Changes to a nanobody against a Magasanikbacteria RNA-binding protein

The target was an RNA-binding protein from Candidatus Magasanikbacteria, or possibly one domain of it: MPLSFLGDTLKNRIAAQTPLKKQLQASRIVECAKELLLEMFGKEQERNIAALFLKNRTLTISCANSAVAQEVRLRQQEIVNGVNAKIGKNEVDRIRYLL

The starting nanobody, numbered sequentially rather than by an antibody scheme, was: QVQLVESGGGLVQAGGSLRLSCAASGNVFRIIAAGWYRQTPGSQRELVATIASESSSYAGNTNYVDSVKGRFTISGDNAKNTVYLQMSSLKPEDTAVYYCNLFIRPSPNGPVSSYWGQGTQVTVSS

Folding the sequences together gives this model.
Amino acid sequence: MPLSFLGDTLKNRIAAQTPLKKQLQASRIVECAKELLLEMFGKEQERNIAALFLKNRTLTISCANSAVAQEVRLRQQEIVNGVNAKIGKNEVDRIRYLL
Amino acid sequence: QVQLVESGGGLVQAGGSLRLSCAASGNVFRIIAAGWYRQTPGSQRELVATIASESSSYAGNTNYVDSVKGRFTISGDNAKNTVYLQMSSLKPEDTAVYYCNLFIRPSPNGPVSSYWGQGTQVTVSS
């Protein structure tokens, strides 16, 4: 097996794994946020509030109406702290909510 | 209504140990997650350690900031509604006010809220 072939294959795997690792980490943070939101807002609000994605240390949360959005805004620091506690790392700095 | 009482801080020489406690009273059905934070004057509050009783697949039960791994241990006692931080091999840079933050379910089906302790001073002398 030529060394250039093996080296190219390994380099391609490492490059692919780097973006995938970041995507998996962000996905796991979003799953922790979903669990926290369910616990904080209750099962009856499950369809009205959802963690969507993490980008640039900002967790985006969809809100079905202005009342939910206001509650998310008022509890923003609580949500950040709870997600970081569940992750065990300081990965989220702020919340962005969308109506 | 929930009250948190932190205790166990104080002055200790470098290399020593302290155990911080954070006891919750009132409407406490279950503590589902907790964190210990610390703060020095002029700085933002820094996460130290976390524990989650209903673990996500990502975080497991306990996690620590790198600067305290192997020296600090977070634990809980659900029967006493208390979370602990066992601090060993203390260093002068561990000097701070330590705060607990507990996520509490107040009743079996009640929504979770979080609560902060009042802070307890830890001072590590050289």
């Amino acid at each position: 097996m030529p060394l250039s072939f093996l080296g190219d294959t390994l380099k391609n795997r490492i490059a692919a794994q780097t973006p995938l690792k970041k995507q998996l980490q962000a996905s796991r943070i979003v799953e922790c946020a979903k669990e926290l939101l369910l616990e904080m807002f209750g099962k009856e609000q499950e369809r009205n509030i959802a963690a969507l994605f993490l980008k640039n240390r900002t967790l985006t949360i969809s809100c079905a109406n202005s009342a939910v959005a206001q509650e998310v805004r008022l509890r923003q620091q609580e949500i950040v702290n709870g997600v970081n506690a569940k992750i065990g790392k300081n990965e989220v700095d702020r919340i962005r909510y969308l109506l | 209504q929930v009250q948190l009482v932190e205790s166990g801080g104080g002055l200790v020489q470098a290399g020593g140990s302290l155990r911080l406690s954070c006891a919750a009273s009132g409407n406490v059905f279950r503590i589902i997650a907790a964190g210990w934070y610390r703060q020095t004057p002029g700085s933002q509050r820094e996460l130290v350690a976390t524990i989650a009783s209903e673990s996500s697949s990502y975080a497991g039960n306990t996690n620590y900031v790198d600067s305290v791994k192997g020296r600090f241990t977070i634990s809980g006692d659900n029967a006493k509604n208390t979370v602990y931080l066992q601090m060993s091999s203390l260093k002068p840079e561990d000097t701070a006010v330590y705060y607990c933050n507990l996520f509490i379910r107040p009743s079996p089906n009640g929504p979770v809220s979080s609560y902060w302790g009042q802070g307890t001073q830890v001072t590590v002398s050289s």

None of these binders was made or tested, so every structure and every effect on binding is a prediction.

The first trial was F103N, in the binder's CDR3 loop, where the phenylalanine lay against the target's L36, N81 and G82. Predicted affinity fell sharply, and the variant could not be placed on the target with confidence. A small, polar asparagine probably could not cover the helical surface that the ring had covered. The starting sequence remained the working design.

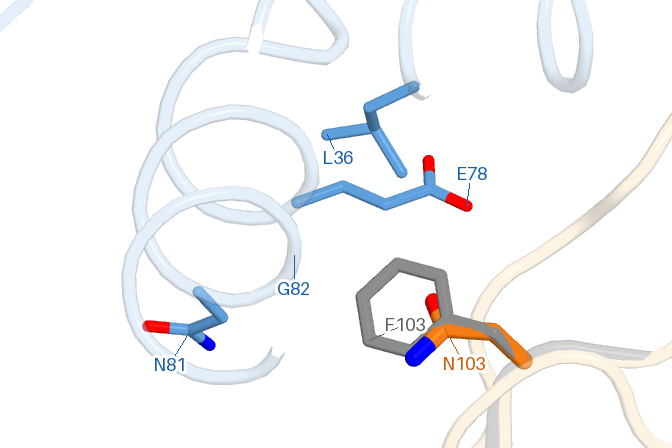
F103N is laid onto the earlier pose, with the old side chain gray, the new one orange and target residues L36, E78, N81 and G82 blue. Throughout, dashed lines are the polar contacts of just the one model drawn; the discussion ignores those that don't recur across predictions.

The second trial, Y58F, took the hydroxyl off a CDR2 tyrosine that rested on the target's Q25, R28 and I87. The change was computed to be unfavorable and was dropped. No reliable complex emerged, and since the tyrosine had shown no hydrogen bond to the target, its contacts did not explain the loss.

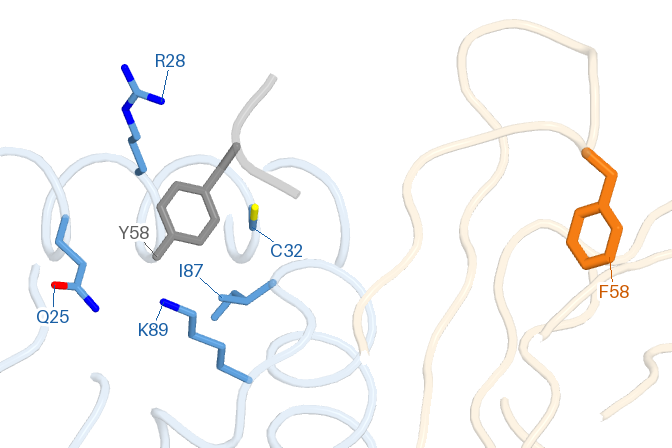
Y58F is overlaid on the earlier pose beside target residues Q25, R28 and I87.

Next came N101H, at a CDR3 asparagine that only grazed the target's N81. Predicted affinity was lower, so the asparagine stayed. The variant's placement was uncertain; the larger histidine ring may have fitted poorly, but so faint a contact offered little evidence.

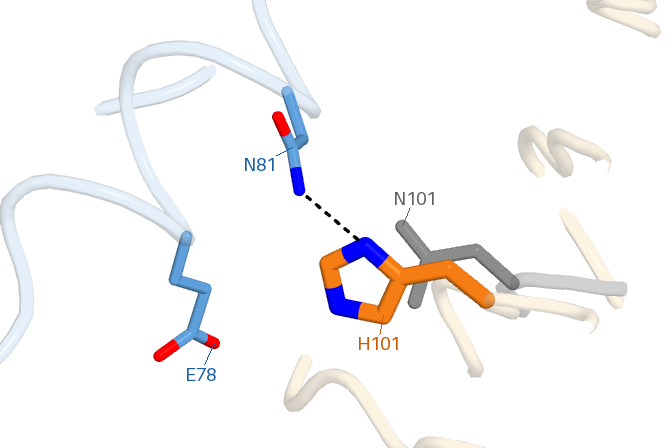
N101H is shown with target residues E78 and N81.

The fourth trial was V112K. This CDR3 valine leaned on the target's E39, while its backbone made hydrogen bonds to the backbone of E39 and to the target's R75. The variant was expected to be a much weaker binder and was set aside, with no dependable model of the complex. A lysine beside a glutamate might look attractive, but the branched valine may have held the backbone in the extended shape those bonds needed.

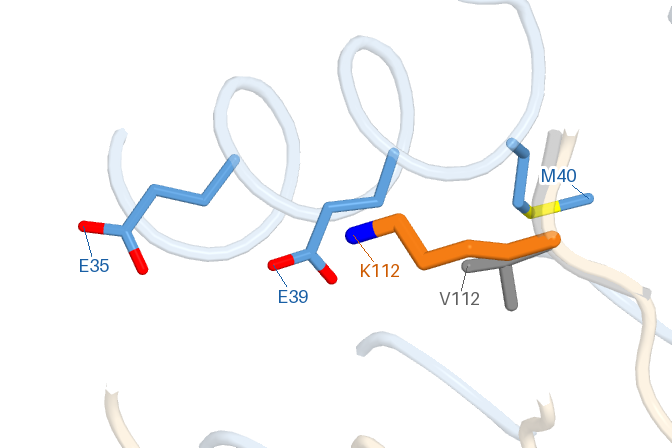
V112K is superimposed on the earlier pose near target residues E35, E39 and M40.

With Y58W, the fifth trial put a larger ring in place of the CDR2 tyrosine that met the target's Q25, R28 and I87. This was expected to hurt, and the tyrosine was retained. The binding arrangement was unclear, so the cause stayed open. Being aromatic was apparently not enough to stand in for tyrosine in this design.

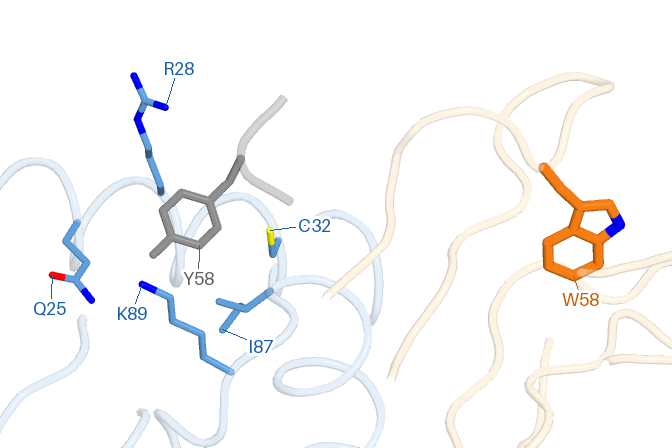
Y58W is laid onto the earlier pose with target residues Q25, R28 and I87.

The sixth trial was T50V, in CDR2. The threonine touched the target's A85 and G88 and made a hydrogen bond to the backbone of A85. Predicted affinity fell, and the change was discarded. There was no trustworthy structure to inspect, but valine has nearly the shape of threonine with a methyl in place of the hydroxyl, which pointed to the missing hydrogen bond as the likely cost.

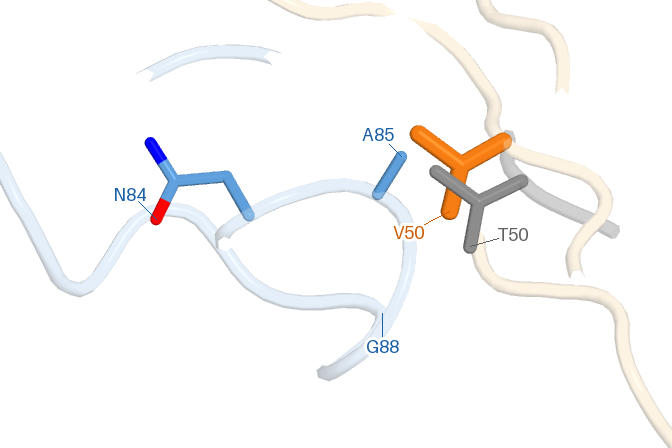
T50V appears beside target residues N84, A85 and G88.

In the seventh trial, S114F replaced a CDR3 serine that sat against the target's E78 and hydrogen-bonded to it through both backbone and side chain. The change was computed to be strongly unfavorable and was not kept. The variant found no convincing position on the target. Phenylalanine cannot donate the side-chain bond, and its bulk may have prevented the close approach to the glutamate.

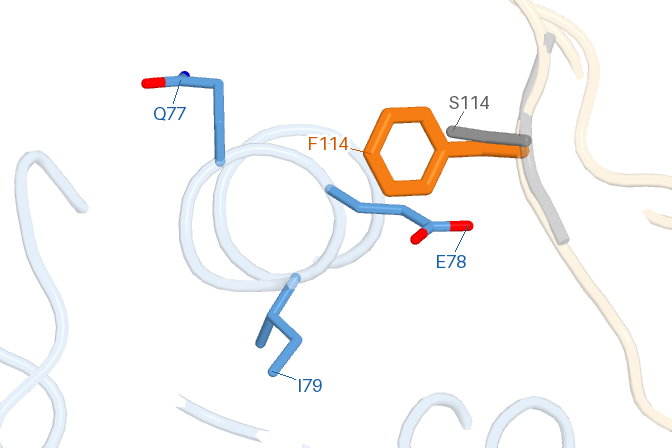
S114F is overlaid on the earlier pose with target residues Q77, E78 and I79.

The eighth trial, S113R, changed the neighboring serine, which lightly brushed the target's R75 and E78. Predicted affinity was far lower, leaving the starting sequence as the working design. New contacts could not be assigned reliably. Plausibly, a long, positive side chain crowded the site or was repelled by the target's R75.

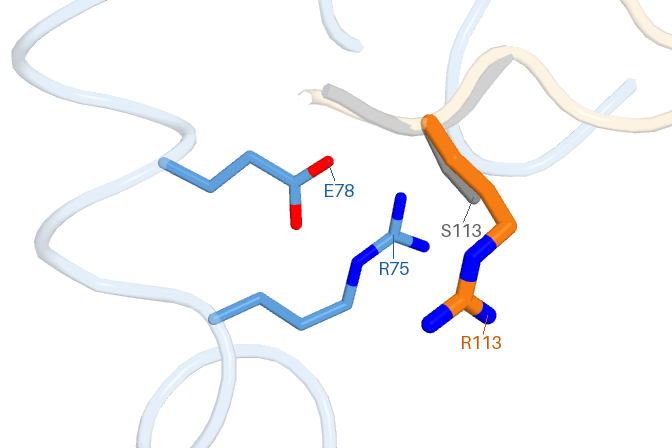
S113R is superimposed on the earlier pose next to target residues R75 and E78.

The ninth trial was P111R, at a CDR3 proline in marginal contact with the target's E39 and M40. Predicted affinity rose sharply, and this variant became the working design. The arginine lay along the target's M40 and F41, made a hydrogen bond to the backbone of F41 and formed a salt bridge with the target's E44. Arginine probably suited this spot at the end of a helix because its long stem could cover nonpolar surface while its charged tip reached backbone oxygen and acidic groups. Removing proline may also have let the loop adjust.

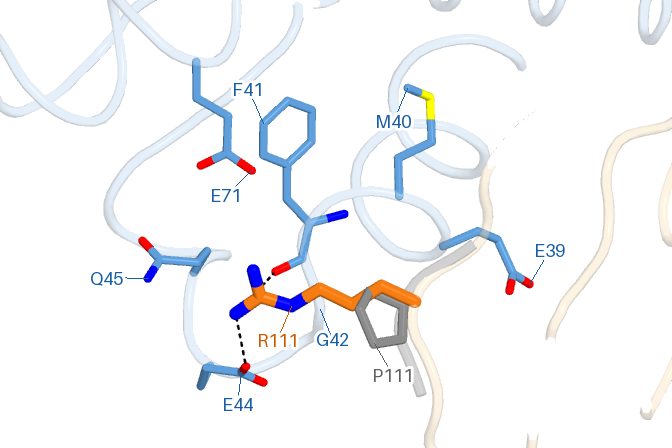
P111R is shown among target residues E39, M40, F41, E44 and E71.

The tenth trial added I104V, trimming a CDR3 isoleucine that had no consistent contact with the target. Predicted affinity was essentially unchanged, and the change was not adopted. The valine made no lasting contact either. A hydrogen bond from the binder's S114 side chain to the target's E78, absent in the working design, reappeared without evident benefit.

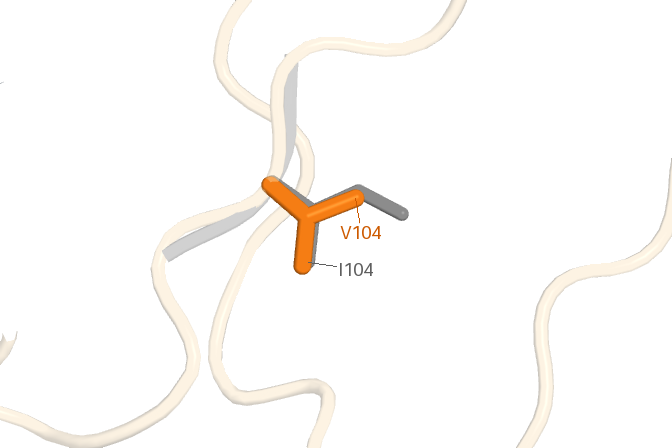
I104V is shown with no target residue near enough to draw.

The eleventh trial was S114D. In the working design, this serine lay against the target's E78 and bonded to it through the backbone. The change was expected to hurt badly, so the serine stayed. No clear complex was obtained, but aspartate would have put one negative charge beside another. Together with S114F, this suggested that the position needed a small, uncharged side chain.

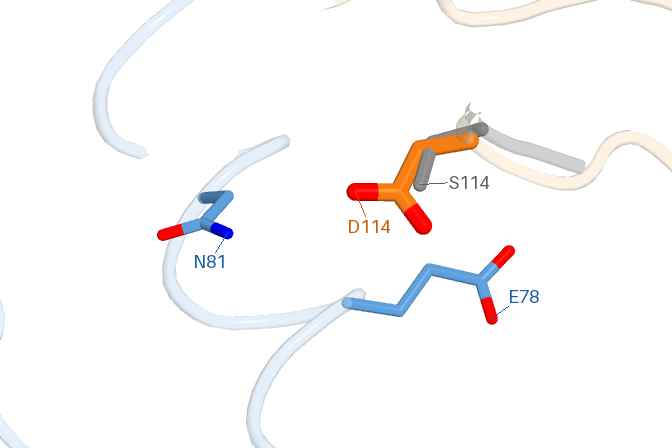
S114D appears with target residues E78 and N81.

In the twelfth trial, S55A removed the hydroxyl from a CDR2 serine with no stable hold on the target. It was computed to be neutral and was left out. The alanine also lacked a steady partner, which probably explained the indifference, although the bond from the binder's S114 side chain to the target's E78 again returned.

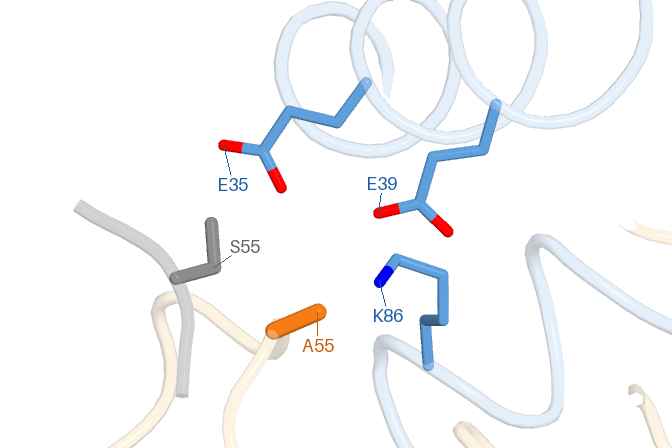
S55A is shown near target residues E35, E39 and K86.

The thirteenth trial, Y58G, removed the CDR2 tyrosine's side chain altogether. In the working design, that ring no longer had any persistent contact with the target. Predicted affinity was higher, and Y58G joined P111R in the working design. The glycine made no steady contact either, so the contacts did not account for the gain. Perhaps it gave CDR2 a freedom that tyrosine, phenylalanine and tryptophan could not, though the latter two had been tried only before P111R.

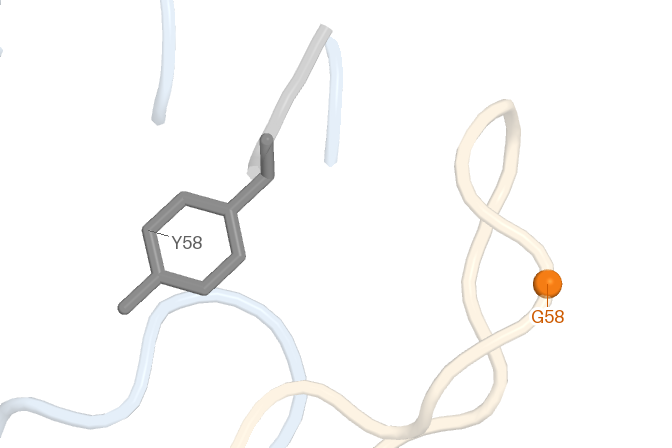
Y58G is shown with the old binder laid onto the new pose and no target residue near enough to draw.

The fourteenth trial was A33L, at a CDR1 alanine that just reached the target's A85. This variant was expected to be a much stronger binder, and the working design became A33L/Y58G/P111R. The leucine nestled against the target's G82, A85 and K86, probably filling space that alanine had left open. Small residues such as glycine and alanine leave a shallow patch on a helix that a larger nonpolar side chain can cover.

Other contacts shifted too. The binder's L47 gained contact with the target's G88, while its A52 and F103 lost contact with the target's K86 and N81, respectively. The binder's R111 gave up its salt bridge to the target's E44, gained a hydrogen bond to the backbone of the target's M40 and came near the like charge of the target's R75.

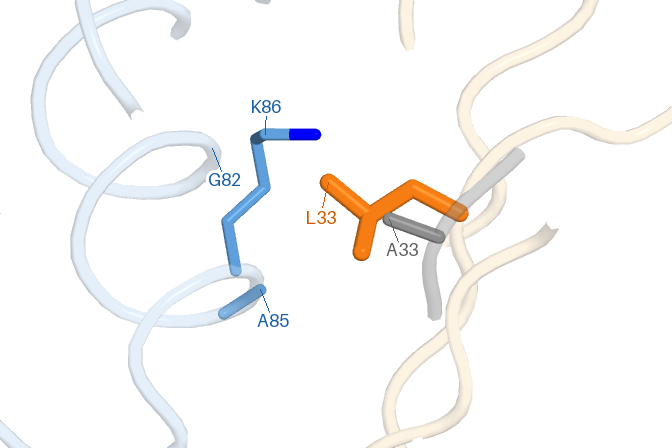
A33L is shown against target residues G82, A85 and K86.

The fifteenth trial, S55T, added a methyl group to the CDR2 serine that had no regular partner on the target. Predicted affinity held about level, and the working design stood. The threonine only skimmed the target's E35 and K86, probably too lightly to matter. The shifts just seen at the binder's L47 and R111 were reversed, restoring the salt bridge to the target's E44, which suggested that the two arrangements were worth about the same.

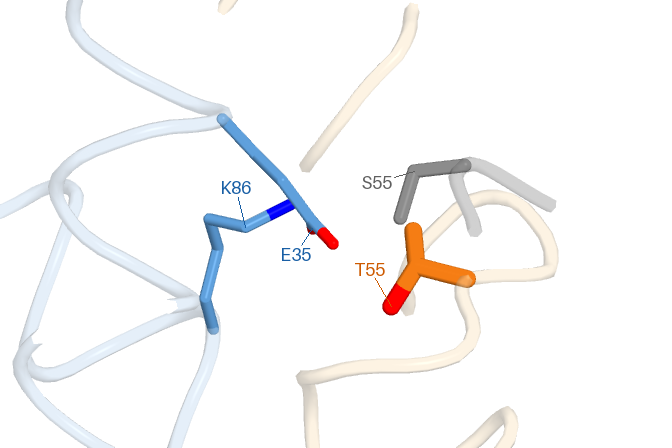
S55T appears beside target residues E35 and K86.

The sixteenth trial was F103A, at the CDR3 ring that now rested on the target's L36, E78 and G82. Predicted affinity fell, and the phenylalanine was kept. The alanine made only a glancing contact with the target's E78, and the binder sat differently on the target. As with F103N, the likely cause was the loss of a large nonpolar group that helped seat the binder.

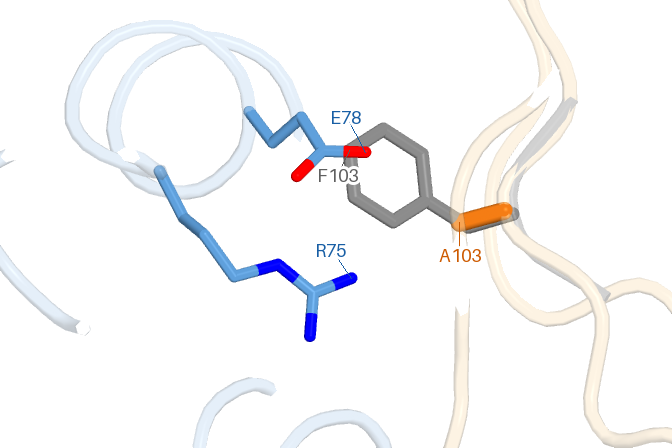
F103A is shown with target residues R75 and E78, the old binder laid onto the new pose.

The seventeenth trial, S113D, put an acid at the CDR3 serine on the fringe of the target's R75 and E78. It was expected neither to help nor to hurt and was not carried forward. The aspartate formed a salt bridge with R75 but also lay near the negative E78, so attraction and repulsion may have cancelled. The binder's S57 gained backbone hydrogen bonds to the target's R28 and E35 and contact with the target's E31, with no net predicted benefit.

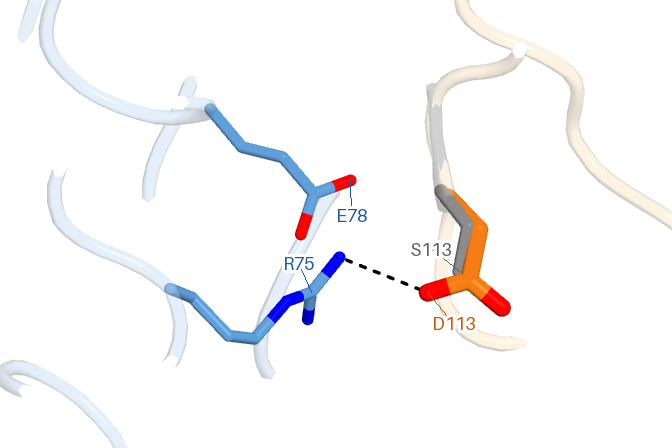
S113D is shown with target residues R75 and E78.

The best design overall was A33L/Y58G/P111R, with a predicted affinity far higher than at the start and a confidently modelled interface: QVQLVESGGGLVQAGGSLRLSCAASGNVFRIILAGWYRQTPGSQRELVATIASESSSGAGNTNYVDSVKGRFTISGDNAKNTVYLQMSSLKPEDTAVYYCNLFIRPSPNGRVSSYWGQGTQVTVSS

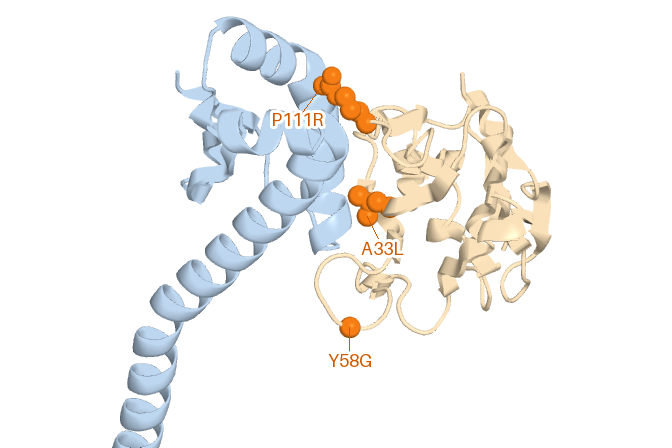
The whole final complex is shown with the target pale blue, the binder pale orange and the changes A33L/Y58G/P111R as orange spheres.

So what did this target want from a binder? The predictions favored nonpolar bulk over the helical surface around its G82, supplied by the binder's L33 and F103. They also favored arginine at binder position 111, which in the final model lay along the target's M40 and F41, bonded to the backbone of M40 and paired with the target's E71. Its acidic partner varied between models, so no single salt bridge appeared essential. With that arginine present, glycine was preferred to tyrosine at binder position 58.

The predictions also favored keeping compact residues where hydrogen bonds joined the chains: the binder's T50 at the target's A85, its V112 at the target's E39 and R75, and its S114 at the target's E78. Around these, the binder's I32 touched the target's E39 and its R105 formed a salt bridge there, while its framework residues L47 and N63 met the target's loop at G88, though no trial changed those four.

The binder changes to avoid, by these predictions, were shrinking F103, removing the hydroxyl of T50, placing a long positive side chain at 112 or 113, and putting bulk or negative charge at 114. Histidine at 101 and other aromatic rings at 58 were also unfavorable. Small changes at 55 and 104 offered no computed gain, and neither did a salt bridge from 113 that brought like charges together.